User: The target is a CENP-V/GFA domain-containing protein from Rhodobacterales: MGIAKGLTRDRLPELVKDEIAPGADDLPTGRCMCGKVSFQIKRPVEMVFANHDAVSRRRSGGVALTLMVRAVNTVFCGWGHLVHYPVSGNENACFCRVCGTPMLTYYLAPAPMNGMAQLSAGALDSTEGLRLAADICADEKPDYYAFEGERRSISSEEVGSRFFAGN

The starting design is an 80-residue minibinder: SEEEEEEEKLLKKLFNRIFERAKDEYSESTWFLLFLKVLAMIFNGELLEIVNKLGPKLKNMTEEEFDEVYKKAIEVAKKQ

Predicted starting complex, target first:
Amino acid sequence: MGIAKGLTRDRLPELVKDEIAPGADDLPTGRCMCGKVSFQIKRPVEMVFANHDAVSRRRSGGVALTLMVRAVNTVFCGWGHLVHYPVSGNENACFCRVCGTPMLTYYLAPAPMNGMAQLSAGALDSTEGLRLAADICADEKPDYYAFEGERRSISSEEVGSRFFAGN
Amino acid sequence: SEEEEEEEKLLKKLFNRIFERAKDEYSESTWFLLFLKVLAMIFNGELLEIVNKLGPKLKNMTEEEFDEVYKKAIEVAKKQ
Repeated sequence: MGIAKGLTRDRLPELVKDEIAPGADDLPTGRCMCGKVSFQIKRPVEMVFANHDAVSRRRSGGVALTLMVRAVNTVFCGWGHLVHYPVSGNENACFCRVCGTPMLTYYLAPAPMNGMAQLSAGALDSTEGLRLAADICADEKPDYYAFEGERRSISSEEVGSRFFAGN
Repeated sequence: SEEEEEEEKLLKKLFNRIFERAKDEYSESTWFLLFLKVLAMIFNGELLEIVNKLGPKLKNMTEEEFDEVYKKAIEVAKKQ
């Protein structure tokens, strides 16, 4: 079974070599606990999104704090160590088969989510320059936690699965 | 009603077209924030209001009309 539409695993092993120059370390990198799965994002990132829905909380073991990325701008090493679990008909959650670290979810749905993925912010090697930009499915946030600050809040009803599912 | 279902289908197509174009103009983070804001505009009827004020029909929107809708939708989303 191949990777999801819009993500290409064929580019991963050759791009995560020691050839990545130290100056390229301005670009974000991340890894699972054991190091067998790693990634680099070929664009600067600054926004973290909080996903408060029950599914996101269950798959992550807490609130799912994520980065939105395009597959074409993301390089993985160790892709074969990921377990791909279908959390819905349109979304697969991935974790390292060795250490269990949740690493990403990616979308099977047609446009506009095709070719997009949400990477676990907790897998990042550096947290510098990141800010919490939005609360997604805020109406589903349990009362036992809260984040300080003001930011955009989107309800589960506003997100609407029918607009993510596409055609 | 079937008329409401057709309108929703056309709004979904417009939304998808907006964000396929936006993928090339914005960083992934900015793209997704705008994506969420325009979803809210669809939910509250604001995107349809923009289309109606600019004059095009959802079904037969020309490229020029889409450009105007796109620019206005993004402009409004950025103010939120």

How does it sit on the target?

Advisor: Every structure and outcome here is computed, with no binding measured. The binder uses two helices. Helix 1 lies against the target's A111 and P112 loop and reaches its helical residues R162 and F163. On helix 2, W31 and F35 meet target P112 and M113, while F32, L33 and L36 cover a hydrophobic strand surface that includes target M47, F49, M68 and I136. One end of helix 2 lies by target R70, the other by target E157 and E158. Each mutant is made from, and compared with, the best design so far, the incumbent.

User: What happens with K12M, F32M and I42A?

Advisor: Binder K12 hydrogen-bonds to the target's R162 backbone, K12 and I42 touch target F163, and F32 rests on target F49, M68 and I136. The mutant is predicted to be strongly deleterious, with no reliable placement. Methionine may fill the hydrophobic patch less well than a ring, though any of the three could be responsible.

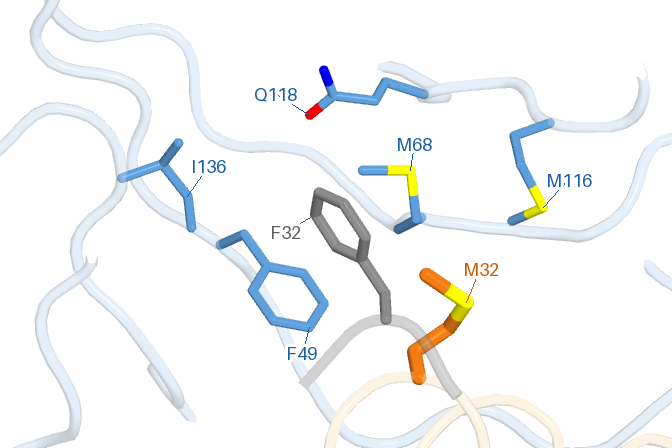
F32M near target F49, M68 and I136, with the old side chain gray, the new one orange and target residues blue. Throughout, dashed lines are the polar contacts of just the one model drawn; a bond that most other predictions lack is treated as absent in the text.

User: How about K23N, L33N, F35I and A40S?

Advisor: K23 hydrogen-bonds to the target backbone at P112 and N114. L33 covers target M47 and F49, F35 meets target P112, M113 and F164, and A40 grazes target R152, I154 and E158. This set is predicted to be strongly deleterious. No dependable complex emerges, perhaps because loop hydrogen bonds and hydrophobic cover suffer together.

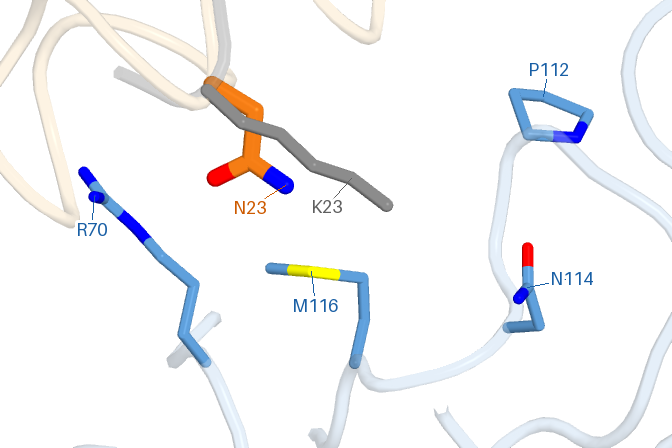
K23N beside target P112, N114 and M116.

User: And E8R, F35Q and L36R?

Advisor: E8 forms a salt bridge with target R162, F35 leans on the target's P112 loop, and L36 sits on target F49, I136 and I154. The prediction is strongly deleterious, leaving the pose uncertain. Burying polar or charged groups against hydrophobic residues is probably costly, and R8 may repel R162.

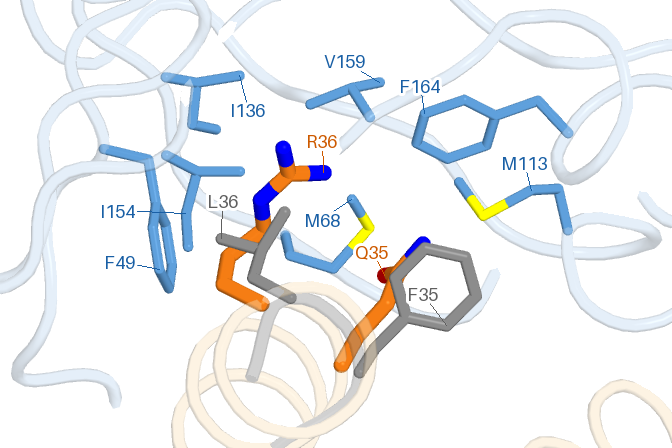
L36R and F35Q, laid onto the earlier pose, with target F49, M113, I136 and I154.

User: What do E8R, K12L, D24N and F43L do?

Advisor: E8 and K12 engage target R162, D24 pairs with target R70, and F43 lies on target E157 and E158. Together the substitutions are predicted to be strongly deleterious, and the binder finds no clear seat. Removing the acidic partners of both arginines is a plausible cause.

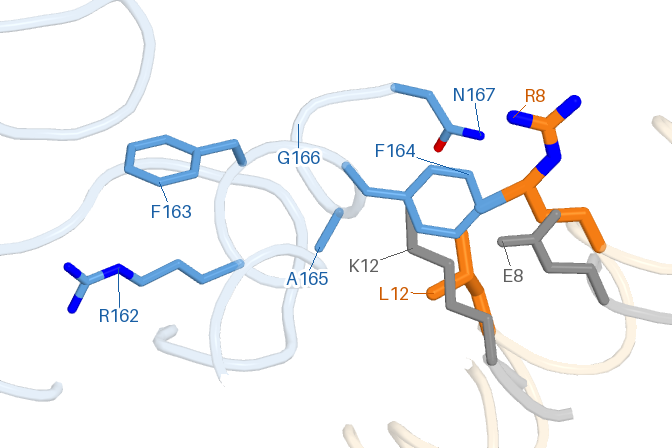
K12L and E8R near target R162 and F163.

User: Suppose the substitutions are K12R, E28H, K37Y and I42E.

Advisor: K12 and I42 contact target F163, E28 hydrogen-bonds to target N73 and the R70 backbone, and K37 rests against target R152. A strongly deleterious effect is predicted. Without a trustworthy pose the cause is unclear, though E42 would bring a charge to an aromatic contact.

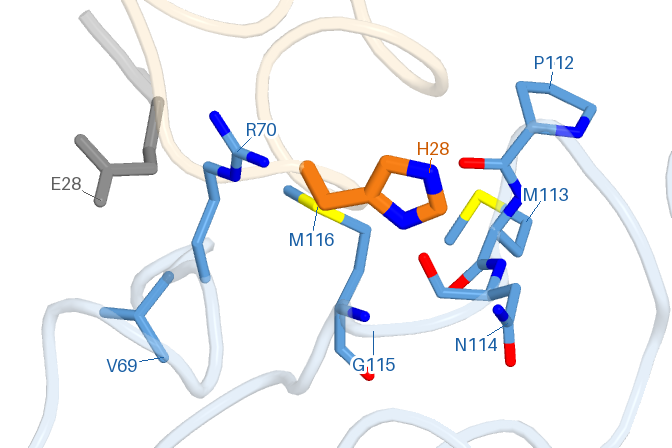
E28H, laid onto the earlier pose, with target V69, R70 and M116.

User: What about E8D, E20R and L33V?

Advisor: E8 pairs with target R162, E20 touches target A111, and L33 covers target M47 and F49. This mutant is also predicted to be strongly deleterious, with no convincing arrangement. The shorter D8 and V33 may fall short of their partners, while R20 reverses a charge.

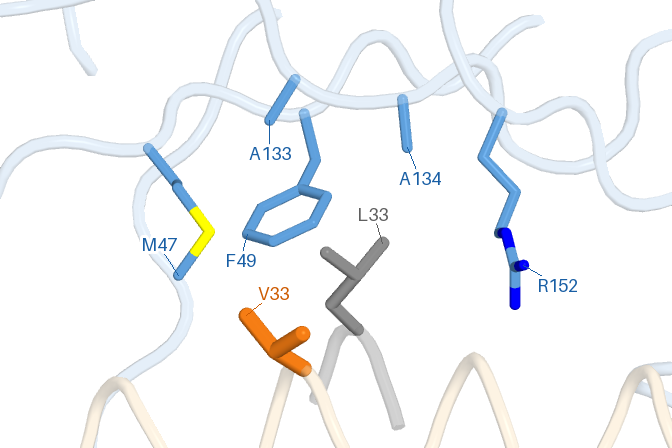
L33V beside target M47 and F49.

User: How do E8D, F15M, F35I and F43K fare?

Advisor: E8 pairs with target R162, F15 and F35 share target P112, and F43 lies on target E157 and E158. They are predicted to be deleterious. D8 has no lasting contact, while M15, I35 and K43 only graze the target, and binder L36 loses target F49. Replacing the rings seems to loosen the fit.

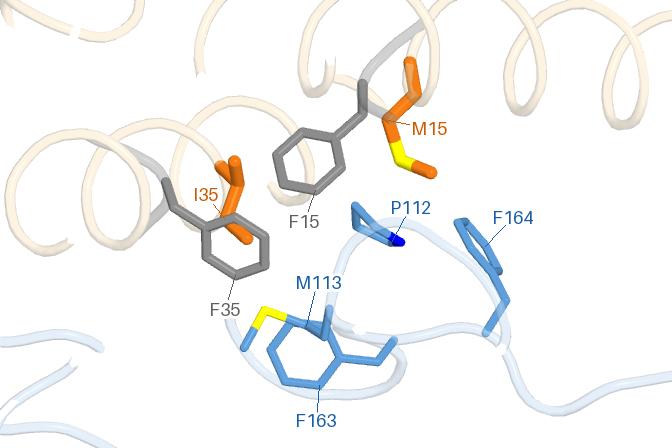
F35I and F15M with target P112, M113, F163 and F164.

User: What does L39S do alone?

Advisor: L39, on helix 2, nestles against target V159, F163 and F164. The substitution is predicted to be beneficial, and this mutant becomes the incumbent. S39 hydrogen-bonds to the target's E158 backbone, although binder K23 stops resting on target P112. In this setting, a small polar group may suit the target helix better than leucine's bulk.

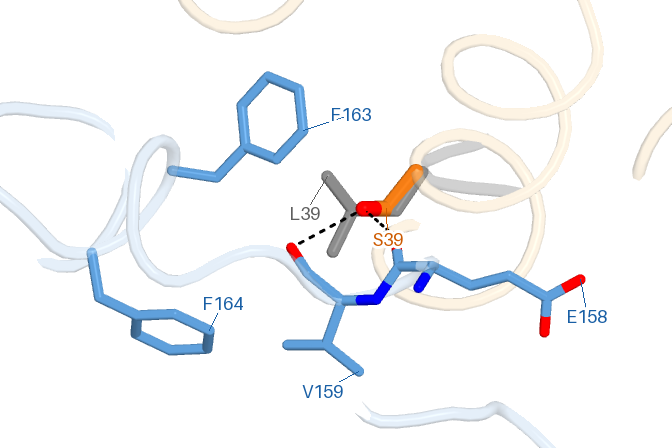
L39S beside target E158, V159, F163 and F164.

User: What follows from K12F, F15L and F43E?

Advisor: K12 bonds to the target's R162 backbone, F15 touches target P112 and F163, and F43 meets target E157 and E158. The combination is predicted to be strongly deleterious, with no reliable pose. E43 may repel those glutamates, and the F12 side chain cannot donate a hydrogen bond.

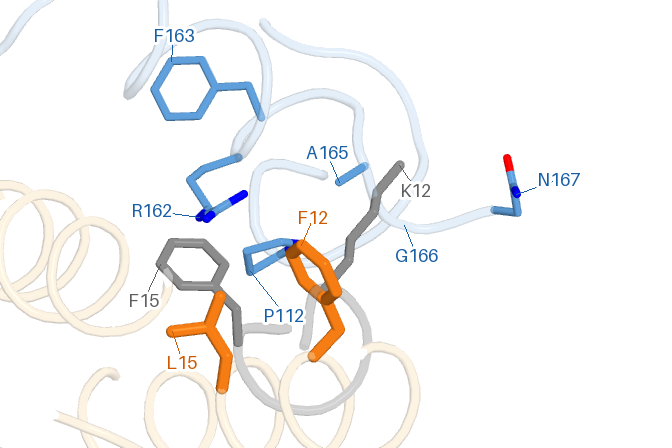
K12F and F15L near target P112, R162 and F163.

User: And E8D, E28I, F32Y and F43W?

Advisor: E28 bonds to target R70 and N73, F32 covers target F49, M68 and I136, and E8 and F43 hold the target helix at R162, E157 and E158. These are predicted to be strongly deleterious. I28 keeps nonpolar contacts but loses the hydrogen bonds, Y32 trades target I136 for M113, and D8 and W43 make no steady contact. Binder L36 also leaves target F49 and I136, suggesting a disturbed hydrophobic center.

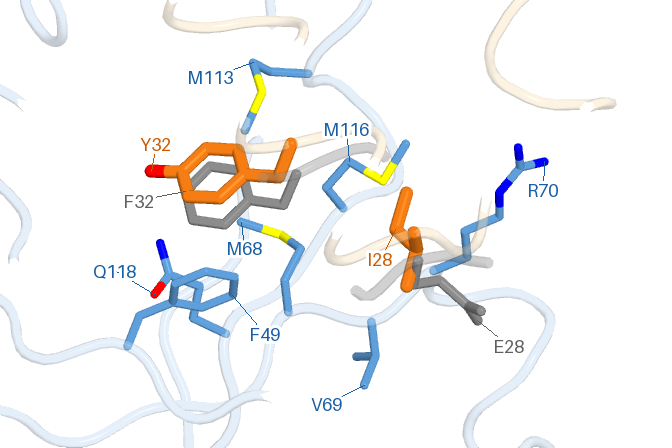
E28I and F32Y with target F49, M68, V69 and R70.

User: What about E8N, S29V and F43K?

Advisor: S29 touches target M47, E8 pairs with target R162, and F43 lies along target E157 and E158. The predicted effect is strongly deleterious. V29 adds target F49, but N8 and K43 disengage, the binder shifts, and F32 loses target I136. The extra hydrophobic contact apparently cannot offset those losses.

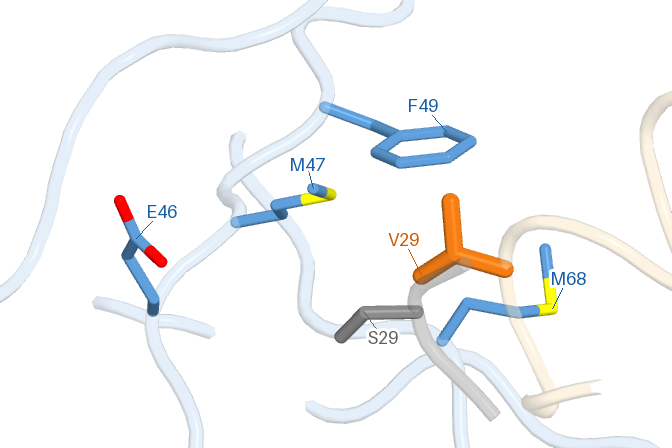
S29V beside target M47 and F49.

User: How do T30L, F32Q and L33Q compare?

Advisor: T30 skims target M47, while F32 and L33 cover the strand surface around target F49. This mutant is predicted to be strongly deleterious and cannot be placed with confidence. Glutamine's amide probably finds few partners on that oily surface.

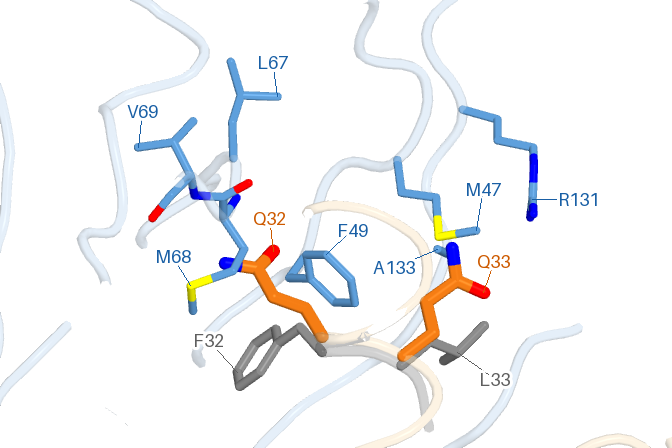
F32Q and L33Q, laid onto the earlier pose, with target M47, F49 and M68.

User: What happens with S27D, E28D and T30E?

Advisor: S27, in the binder's loop, has no steady contact. E28 bonds to target R70 and N73, and T30 skims target M47. The trio is predicted to be beneficial and joins S39 in the incumbent. D28 keeps those hydrogen bonds, D27 brushes target R43, and E30 still skims M47. Added negative charge may suit target R43 and R70, but the contacts alone do not explain the gain.

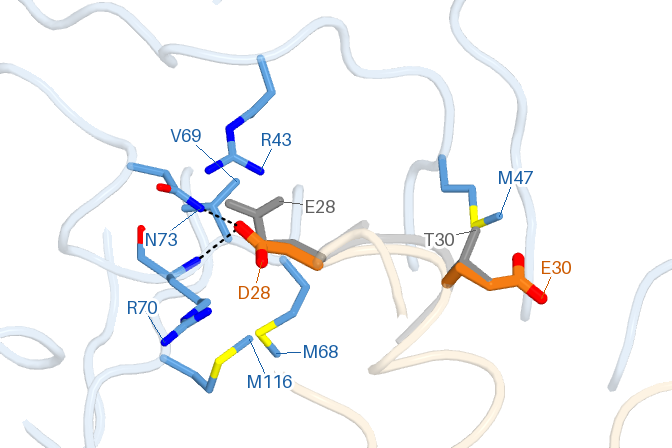
E28D and T30E near target R43, M47, R70 and N73.

User: And E8G, F15Q and L33I?

Advisor: E8 pairs with target R162, F15 now rests on target F163, and L33 covers target M47 and F49. The result is predicted to be deleterious. G8 only grazes target A165, Q15 meets target F164, and I33 adds target I154. The binder shifts, separating F32 from target I136 and L36 from target F49, which may outweigh the new contacts.

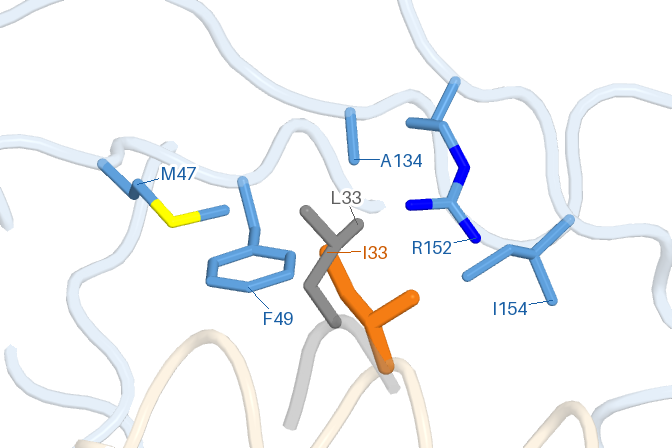
L33I with target M47, F49 and I154.

User: What do E20L, D28L and K37F do?

Advisor: E20 touches target A111 and P112, D28 bonds to target R70 and N73, and K37 lies against target R152. They are predicted to be strongly deleterious, yielding no credible pose. Leucine cannot reproduce D28's side-chain hydrogen bonding, which may contribute.

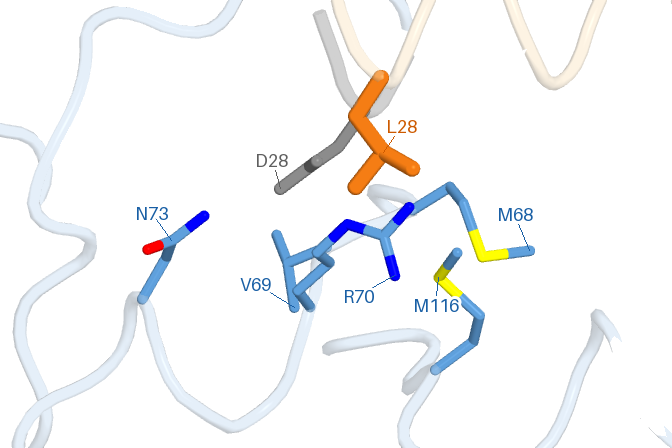
D28L beside target V69, R70 and N73.

User: How about K12Q, A40Q, F43Y and N44H?

Advisor: K12 contacts the target's R162 backbone and F163. A40 and F43 rest on target E158, F43 also meets E157, and N44 hardly reaches E158. This set is predicted to be beneficial, and all four enter the incumbent. Q12 hydrogen-bonds to target R162, Y43 to target E157, and H44 to target E158. Q40 bonds to target R152, E158 and the S153 backbone. Hydrogen-bonding side chains appear to suit this charged edge, though none can be credited alone.

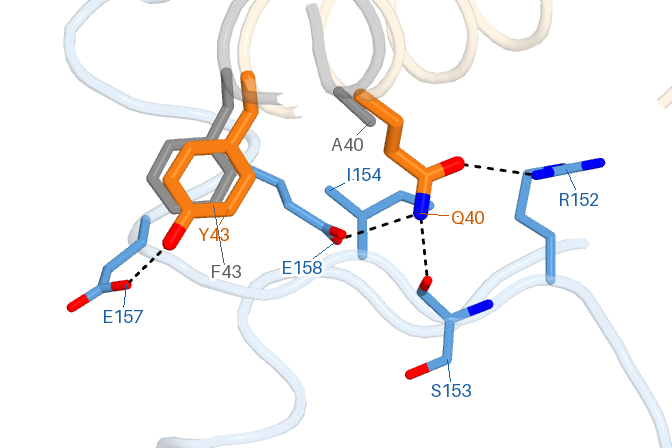
A40Q and F43Y with target R152, S153, E157 and E158.

User: What if D28E, S39L, Q40A and Y43F restore those starting residues?

Advisor: D28 now adds a salt bridge to its bonds with target R70 and N73, and S39 bonds to target R162. Q40 and Y43 engage the charged edge around target E158. The mutant is predicted to be neutral, so the incumbent stays. E28 keeps the hydrogen bonds and adds target M68 and M116, L39 meets target V159 and F163, and A40 and F43 retain only packing. Nonpolar contact may compensate for lost polar bonds, so the earlier advantage of S39 could depend on context.

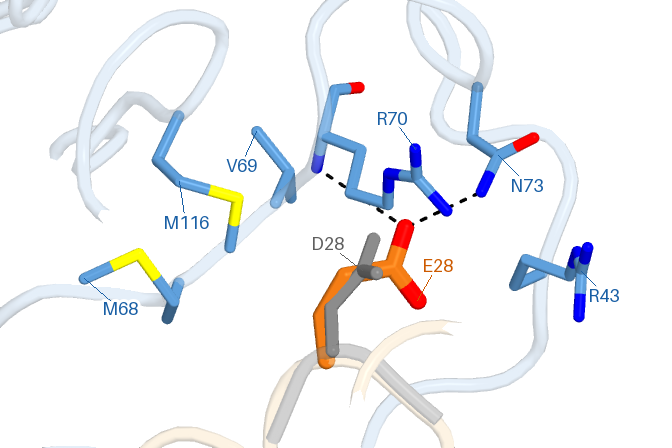
D28E near target M68, R70, N73 and M116.

User: What does F15I do alone?

Advisor: F15, on helix 1, now lies against target R162. The substitution is predicted to be deleterious. I15 has no lasting contact, and binder N16, E20 and K23 lose packing at target A111 or P112. The ring probably offers a reach and flat face that isoleucine lacks, helping to position the helix.

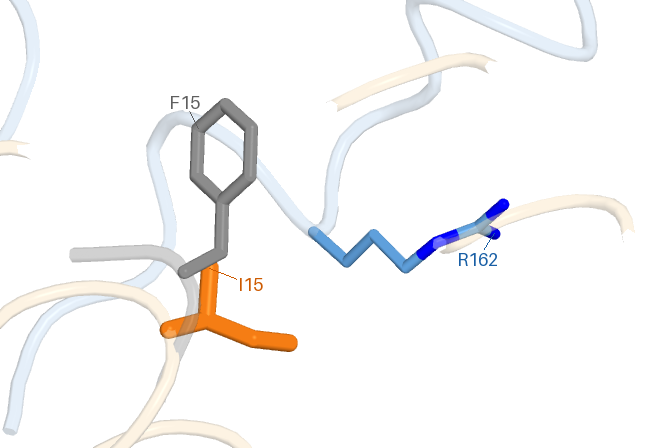
F15I beside target R162.

User: Which design is best overall?

Advisor: The incumbent carrying K12Q, S27D, E28D, T30E, L39S, A40Q, F43Y and N44H is predicted to be far better than the start, with a confidently modelled interface.

Its sequence is: SEEEEEEEKLLQKLFNRIFERAKDEYDDSEWFLLFLKVSQMIYHGELLEIVNKLGPKLKNMTEEEFDEVYKKAIEVAKKQ

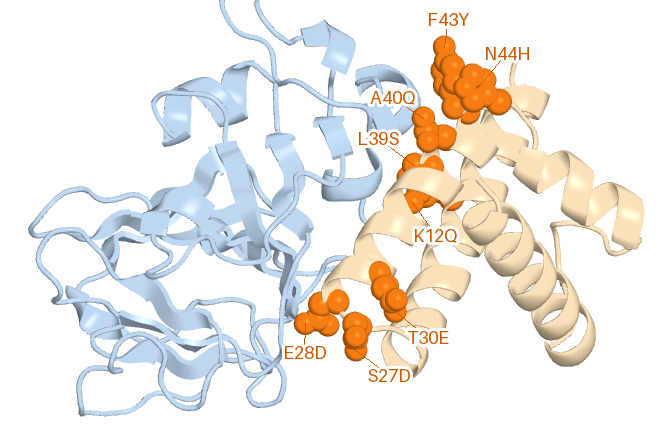
The whole final complex, with the target pale blue, the binder pale orange and side chains that differ from the start as orange spheres.

User: What does this target want from a binder?

Advisor: The predictions favor a hydrophobic center with polar edges. Binder F32, L33 and L36 cover the target strands, while W31 and F35 meet target P112 and M113. F19 and K23 also hold that loop, though F19 and W31 go untested. At binder position 15, phenylalanine is favored over isoleucine.

Near target R70 and N73, the predictions favor aspartate or glutamate at binder position 28, with acidic neighbors at 27 and 30. Toward target R152, E157, E158 and R162, they favor hydrogen-bonding side chains such as Q12, S39, Q40, Y43 and H44, although restoring positions 28, 39, 40 and 43 together is about as good.

They disfavor polar or charged groups in the center, hydrophobic residues at 28, charges at 43, and replacing E8, the starting partner of target R162. Those cautions come from combined substitutions, so each position's share remains an inference.